Q: A glycine, the residue with no side chain, lies in a helix at the binding site on our target, the ribonuclease P protein component from Pseudomonadota.

The target sequence is: MGSGSHATKITRSETFGGLLKTRPVAKTDRLMLHALFEDTPPQFGILIPKRLAKRAVDRNTLKRLIRHACQDALGNYQGKFLVRLSKPVCAVGHSDRAAWWTELQQLFNDLSRRVPSQH

The starting design, a 63-residue minibinder, is: DIQDEYDTFKEVFIDLAEDPAILREALRLLDQFRNAKSEAEAERVQDKVYKILIPEIAKDLAD

The predicted pose of the binder on its target:
Amino acid sequence: MGSGSHATKITRSETFGGLLKTRPVAKTDRLMLHALFEDTPPQFGILIPKRLAKRAVDRNTLKRLIRHACQDALGNYQGKFLVRLSKPVCAVGHSDRAAWWTELQQLFNDLSRRVPSQH
Amino acid sequence: DIQDEYDTFKEVFIDLAEDPAILREALRLLDQFRNAKSEAEAERVQDKVYKILIPEIAKDLAD
């Protein structure tokens, strides 16, 4: 896990609005990553619209996977980050978790190629 | 970029808004934003878009 700052969760909806103004800094088939690079400890938000993932159990599963991925990847960055679901999801069962983790790794690998981490 | 911001907000409103009236008003304002003739007009319209968006995000975050 990252040795810098622990990434913490954004709780204010206004902060999400500012992040959504930015062009995504990374994306995969189903996920988008927005960022505001600032001189602050890393914070992240997660947006999983009900229309895209209708069951609460599936939204909660995705939030847990995304939170873990953010905490794994963002420790050496500074600023605010937003991961959002951008495609419909039918279900997130136990057998789907590895594929979602792979997609999250692709998302943050794309970030690291475009924006080197800060030490 | 105005077009990137328009595309993102439109996508997000379509995904978040449960009330068709909110979605319809958001789309109307986003069209005004894209067609704004000055930065000042774009900012005024953007502020109106934010006033609709923030409550919708707050509902999603309450989970």
């Amino acid at each position: 896990m990252g040795s810098g700052s622990h990434a913490t969760k954004i709780t204010r909806s206004e902060t999400f609005g500012g992040l959504l103004k930015t062009r995504p800094v990374a994306k995969t088939d189903r996920l988008m990553l927005h960022a505001l690079f600032e001189d602050t400890p890393p914070q992240f938000g997660i947006l999983i619209p009900k229309r895209l993932a209708k069951r609460a159990v599936d939204r909660n599963t995705l939030k847990r996977l995304i939170r873990h991925a953010c905490q794994d990847a963002l420790g050496n960055y500074q600023g605010k980050f937003l991961v959002r679901l951008s495609k419909p999801v039918c279900a997130v069962g136990h057998s789907d978790r590895a594929a979602w983790w792979t997609e999250l790794q692709q998302l943050f690998n794309d970030l690291s190629r475009r924006v080197p981490s800060q030490h | 970029d105005i077009q990137d911001e328009y595309d993102t907000f439109k996508e997000v409103f379509i995904d978040l808004a449960e009330d068709p009236a909110i979605l319809r008003e958001a789309l109307r304002l986003l069209d005004q934003f894209r067609n704004a003739k000055s930065e000042a007009e774009a900012e005024r319209v953007q502020d109106k878009v934010y006033k609709i968006l923030i409550p919708e995000i707050a509902k999603d975050l309450a989970d």

How are its variants judged?

A: The structures come from a model, and every effect on binding is computed from them, not measured. Each variant is compared with the template, meaning the best design so far.

Q: What does E5I do in the binder's first helix?

A: The modelled interface improves, and this variant becomes the template. Both glutamate and isoleucine rest against target K21. The glutamate forms no salt bridge there, so a nonpolar side chain may be the better partner for the lysine's hydrocarbon stem.

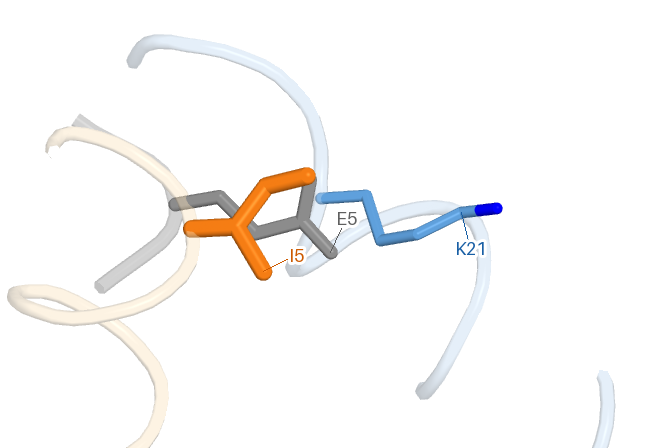
E5I is shown beside target K21, with the old side chain gray, the new one orange and the target's residues blue. In every panel, a dashed line is a polar contact in that particular model; the text follows the consensus of the predictions, so the two can differ.

Q: And Y50M, in the third helix?

A: The calculation strongly favors it, so it is kept. Tyrosine lies against target G17 and K21 and hydrogen-bonds to the G17 backbone, while methionine keeps only the packing with G17. A flexible, nonpolar chain may fit better over the surface that glycine leaves open. Elsewhere, binder I54 gains contact with target S13, and binder D60 trades contact with target L47 for a hydrogen bond to the target K50 backbone.

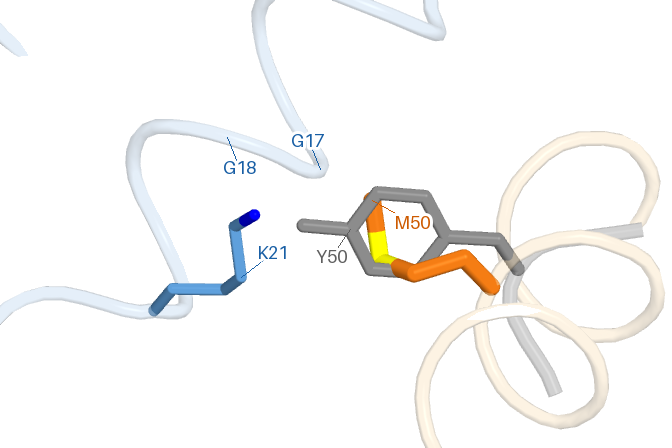
Y50M is shown with target G17, G18 and K21.

Q: Farther along that helix, what happens with D60Y?

A: This variant is more likely to bind, by the model, and takes over as the template. The aspartate's bond to target K50 gives way to hydrogen bonds with the backbone of target I46 and I48, and the tyrosine lies against I46 and L47. Its ring and hydroxyl plausibly suit a strand that offers both nonpolar side chains and backbone partners. Binder V12 and L16 also reach target L47, while binder I5 loses target K21 and V12 loses target R84.

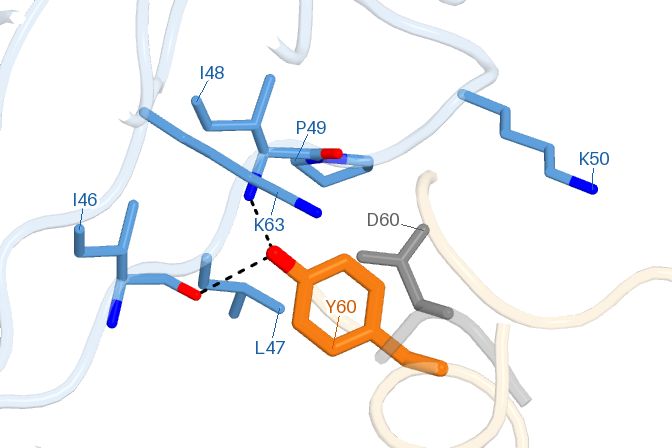
D60Y is shown with target I46, L47, I48, P49, K50 and K63.

Q: Does I14T, in the first helix, make a difference?

A: The prediction is about the same, so the template stays. Isoleucine only grazes target R51, whereas the threonine variant makes a backbone hydrogen bond to it and restores binder V12's contact with target R84. Added contacts do not always bring a predicted gain.

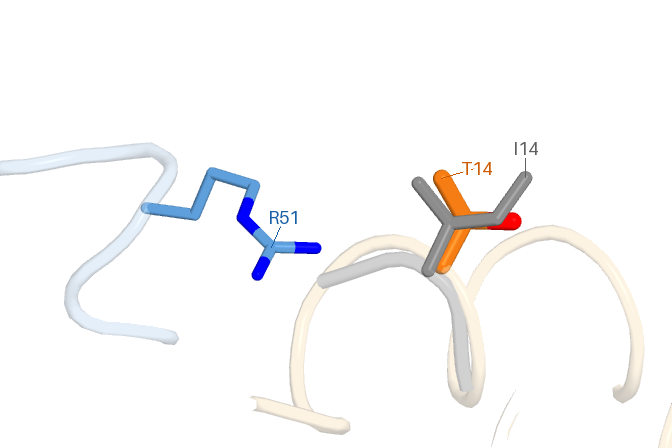
I14T is shown beside target R51.

Q: What about A58Q, in the third helix?

A: The modelled interface holds level, and alanine is retained. Glutamine turns a glancing contact with target S13 into close packing and a hydrogen bond. That bond may only repay the cost of taking polar groups away from water.

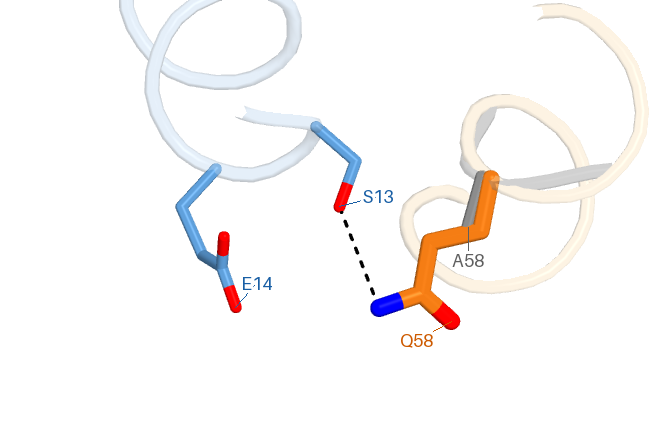
A58Q is shown with target S13 and E14.

Q: How does the neighboring mutation I57V fare?

A: The modelled interface deteriorates sharply, so isoleucine stays. It touches target S13 and F16, while valine, one carbon shorter, keeps only F16. Binder Y60 also loses its bonds to target I46 and I48 in favor of P49 and the K50 backbone, and binder V12 swaps target L47 for R84. The fuller side chain seems to help seat the surrounding interface.

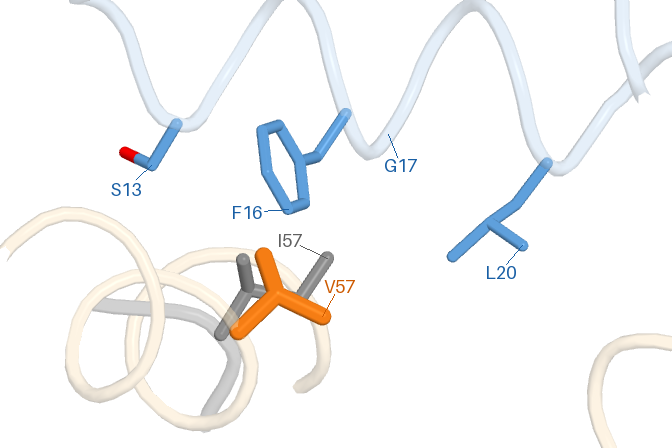
I57V is shown with target S13, F16, G17 and L20.

Q: What follows from Q46R, earlier in the same helix?

A: The calculation is indifferent, and the mutation is not carried forward. Both side chains lie against target K21. Arginine puts a positive charge near the lysine's own, with no evident penalty, perhaps because their flexible ends can turn toward water.

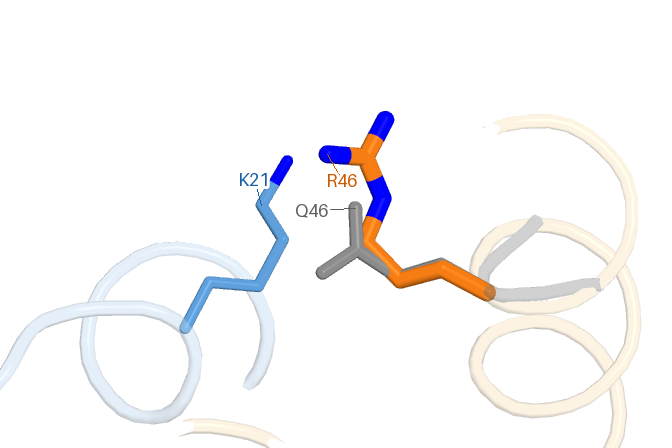
Q46R is shown beside target K21.

Q: Back in the first helix, what does V12F do?

A: It is heavily disfavored by the calculation, and valine remains. Valine contacts target L20 and L47, and phenylalanine keeps these and adds R84. Binder I57 gains target L20, but binder T8, D15 and L16 lose target L20, L52 and P49, respectively. The ring is probably too bulky, levering its own helix out of place.

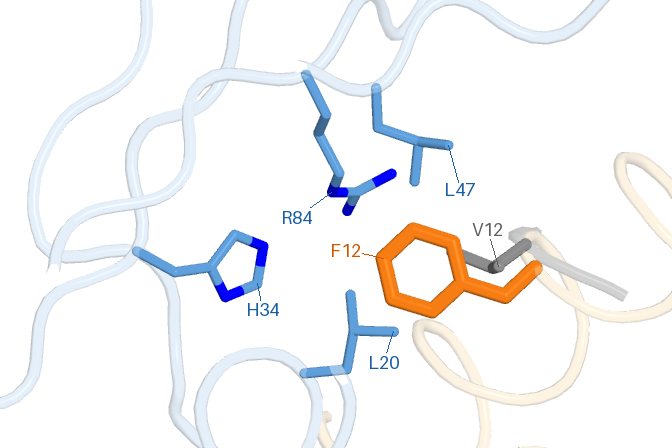
V12F is shown with target L20, H34, L47 and R84.

Q: And E11D, next door?

A: Predicted binding hardly moves, and the template is unchanged. The shorter aspartate gives up glutamate's salt bridge with target R84 and only brushes it, which suggests that the bridge contributes little.

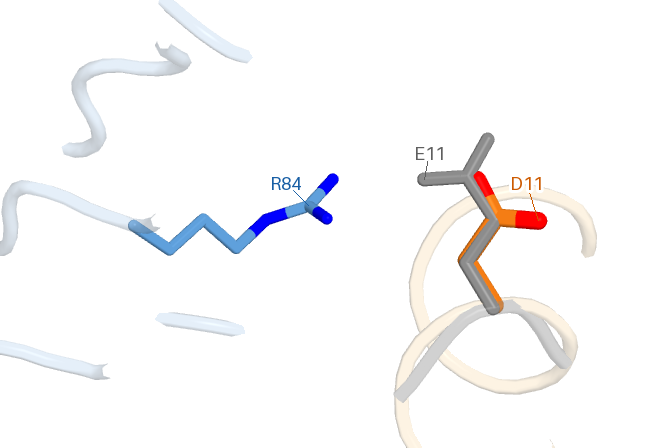
E11D is shown beside target R84.

Q: How does L61N turn out, near the end of the third helix?

A: By the model, this variant is far less likely to bind, and it is set aside. Leucine sits against target S13 and F16. Asparagine still touches F16 and hydrogen-bonds to S13. Binder A58 also bonds to target S13 and binder Y60 gains packing with target I48, while binder V12 loses target L47. The new polar contacts apparently cannot replace nonpolar cover over the target's aromatic ring.

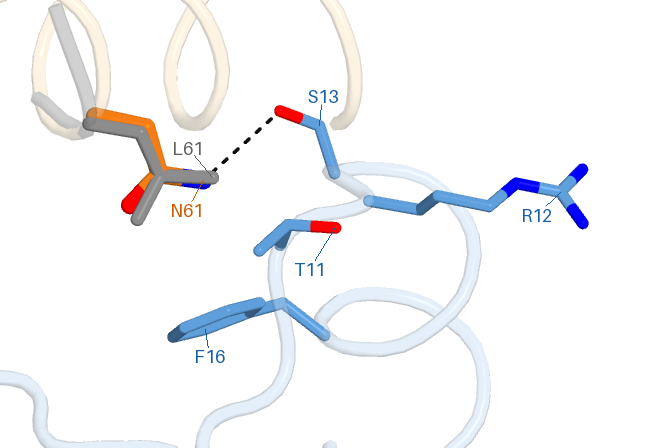
L61N is shown with target T11, R12, S13 and F16.

Q: Returning to binder position 5, what does I5D give?

A: The modelled interface deteriorates, so isoleucine is kept. Neither side chain makes much contact with target K21 here, but binder F9 loses its contact with target L20. Both acids tried at this position rank below isoleucine, which points to a preference for nonpolar character despite the nearby lysine.

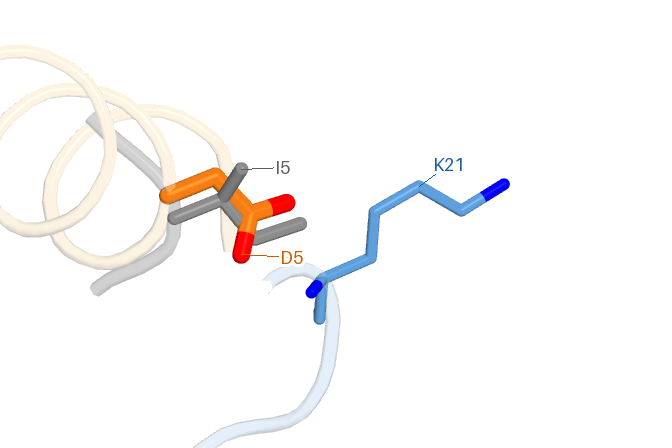
I5D is shown beside target K21.

Q: What about L16F, at the far end of the first helix?

A: The calculation disfavors it by a wide margin, and leucine stays. Either side chain contacts target L47 and P49, though binder V12 loses L47 in the variant. Crowding by the ring is possible, but the contacts alone do not explain so large a drop.

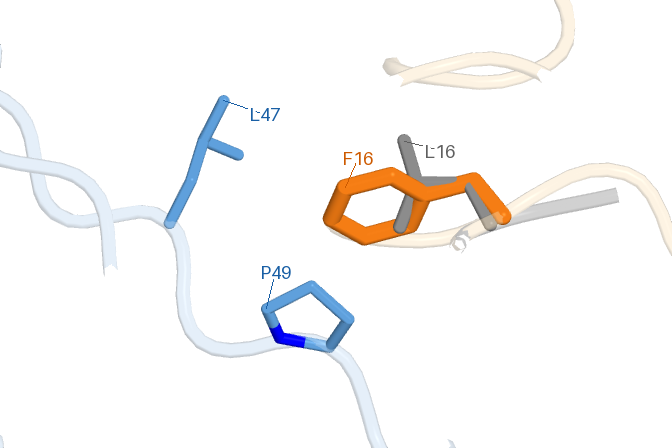
Binder mutation L16F is shown with target L47 and P49.

Q: E11R reverses a charge in that helix. What is the result?

A: The variant is about as likely to bind, by the model, and is not adopted. The salt bridge with target R84 disappears, leaving only a faint contact, while binder I5 regains target K21. As with E11D, the bridge looks dispensable.

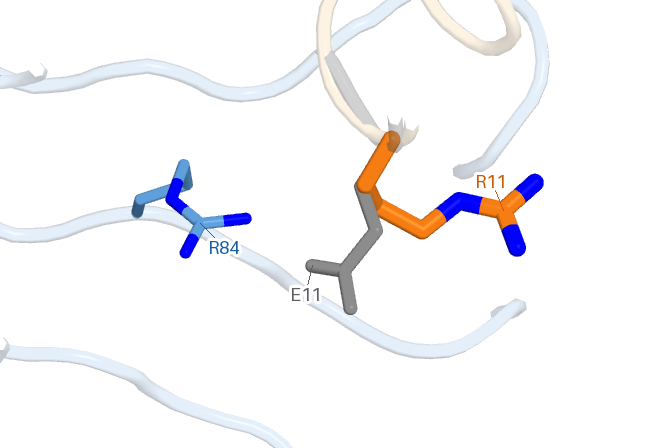
E11R is shown beside target R84.

Q: And D15M, one turn along?

A: It is disfavored by the calculation, so the template keeps aspartate. Both residues lie against target P49 and L52, and the contacts offer no explanation. One possibility is that a negative charge suits this target loop, which also carries K50 and R51.

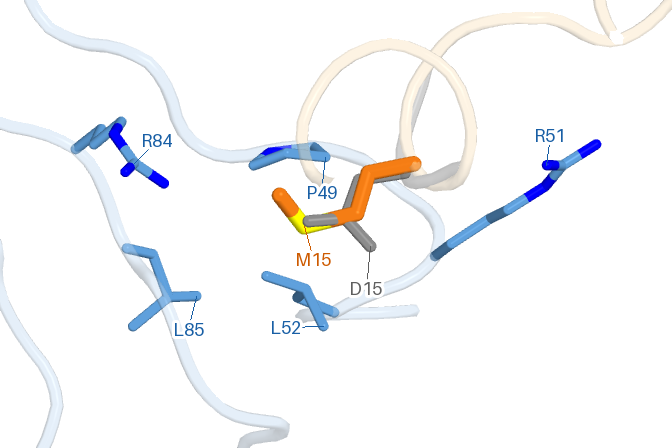
D15M is shown with target P49, R51, L52, R84 and L85.

Q: What does D63P do at the binder's tail?

A: Binding becomes less likely, by the model, and the mutation is dropped. Aspartate forms a salt bridge with target K50, whereas proline finds no lasting partner. A new hydrogen bond from binder T8 to target R84 apparently does not make up for the loss.

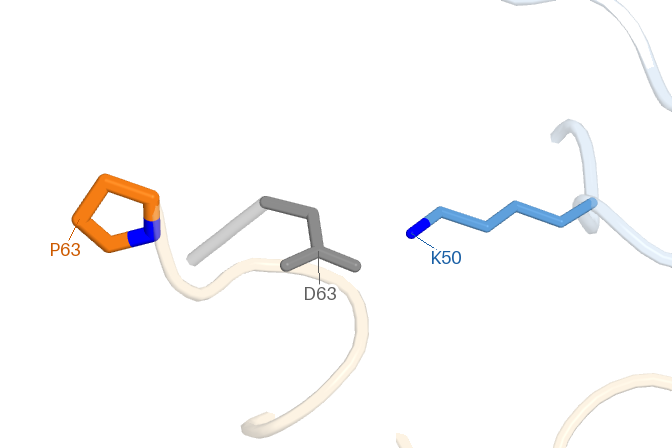
D63P is shown beside target K50.

Q: How does I14Y compare, in the first helix?

A: The calculation shows no clear preference, so isoleucine remains. Tyrosine replaces a marginal contact with target R51 by lying against it and making a backbone hydrogen bond. Together with I14T, this suggests a tolerant position.

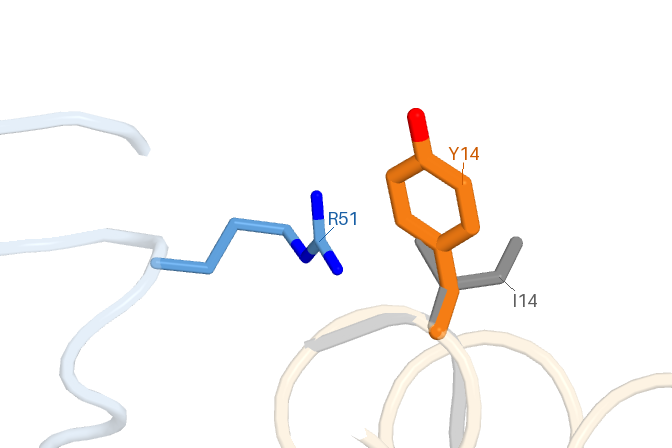
I14Y is shown beside target R51.

Q: What happens with F9Q, in the same helix?

A: The modelled interface improves, and the variant becomes the template. Phenylalanine rests on target L20 and K21, while glutamine hydrogen-bonds to the L20 backbone. Target K21 now meets binder I5 and forms a salt bridge with binder E43, and binder T8 moves from target L20 to H34. Removing the ring may free the lysine for other partners while the amide satisfies a backbone group.

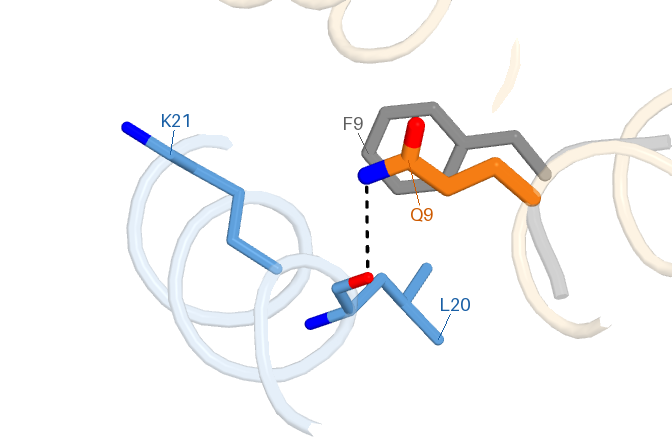
F9Q is shown with target L20 and K21.

Q: Which design comes out best overall?

A: The one carrying E5I, F9Q, Y50M and D60Y. The calculation favors it greatly over the start, and its interface is predicted with confidence.

Its sequence is: DIQDIYDTQKEVFIDLAEDPAILREALRLLDQFRNAKSEAEAERVQDKVMKILIPEIAKYLAD

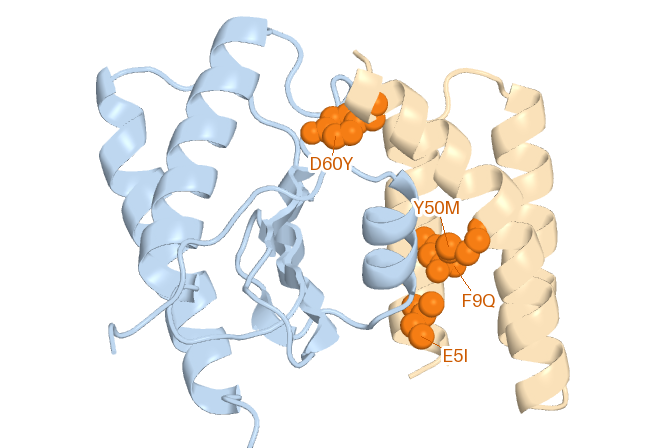
The whole final complex is shown with the target pale blue, the binder pale orange and the side chains that differ from the start as orange spheres.

Q: So what does this target want from a binder?

A: The predictions favor a nonpolar core of closely fitted side chains: binder I57 and L61 against target S13 and F16, binder V12 against target L20 and L47, and binder L16 against target L47 and P49. Around that core, they prefer methionine at 50 over target G17, isoleucine at 5 beside target K21, and side chains that bond to the target's backbone, namely tyrosine at 60 and glutamine at 9. Aspartate is favored at binder positions 15 and 63, near the target's basic loop, while positions 11, 14, 46 and 58 tolerate the mutations tried.

The calculation argues against an acid at binder position 5, methionine at 15 and proline at 63. It argues most strongly against disturbing the core, whether with phenylalanine at 12 or 16, a shorter side chain at 57 or a polar one at 61.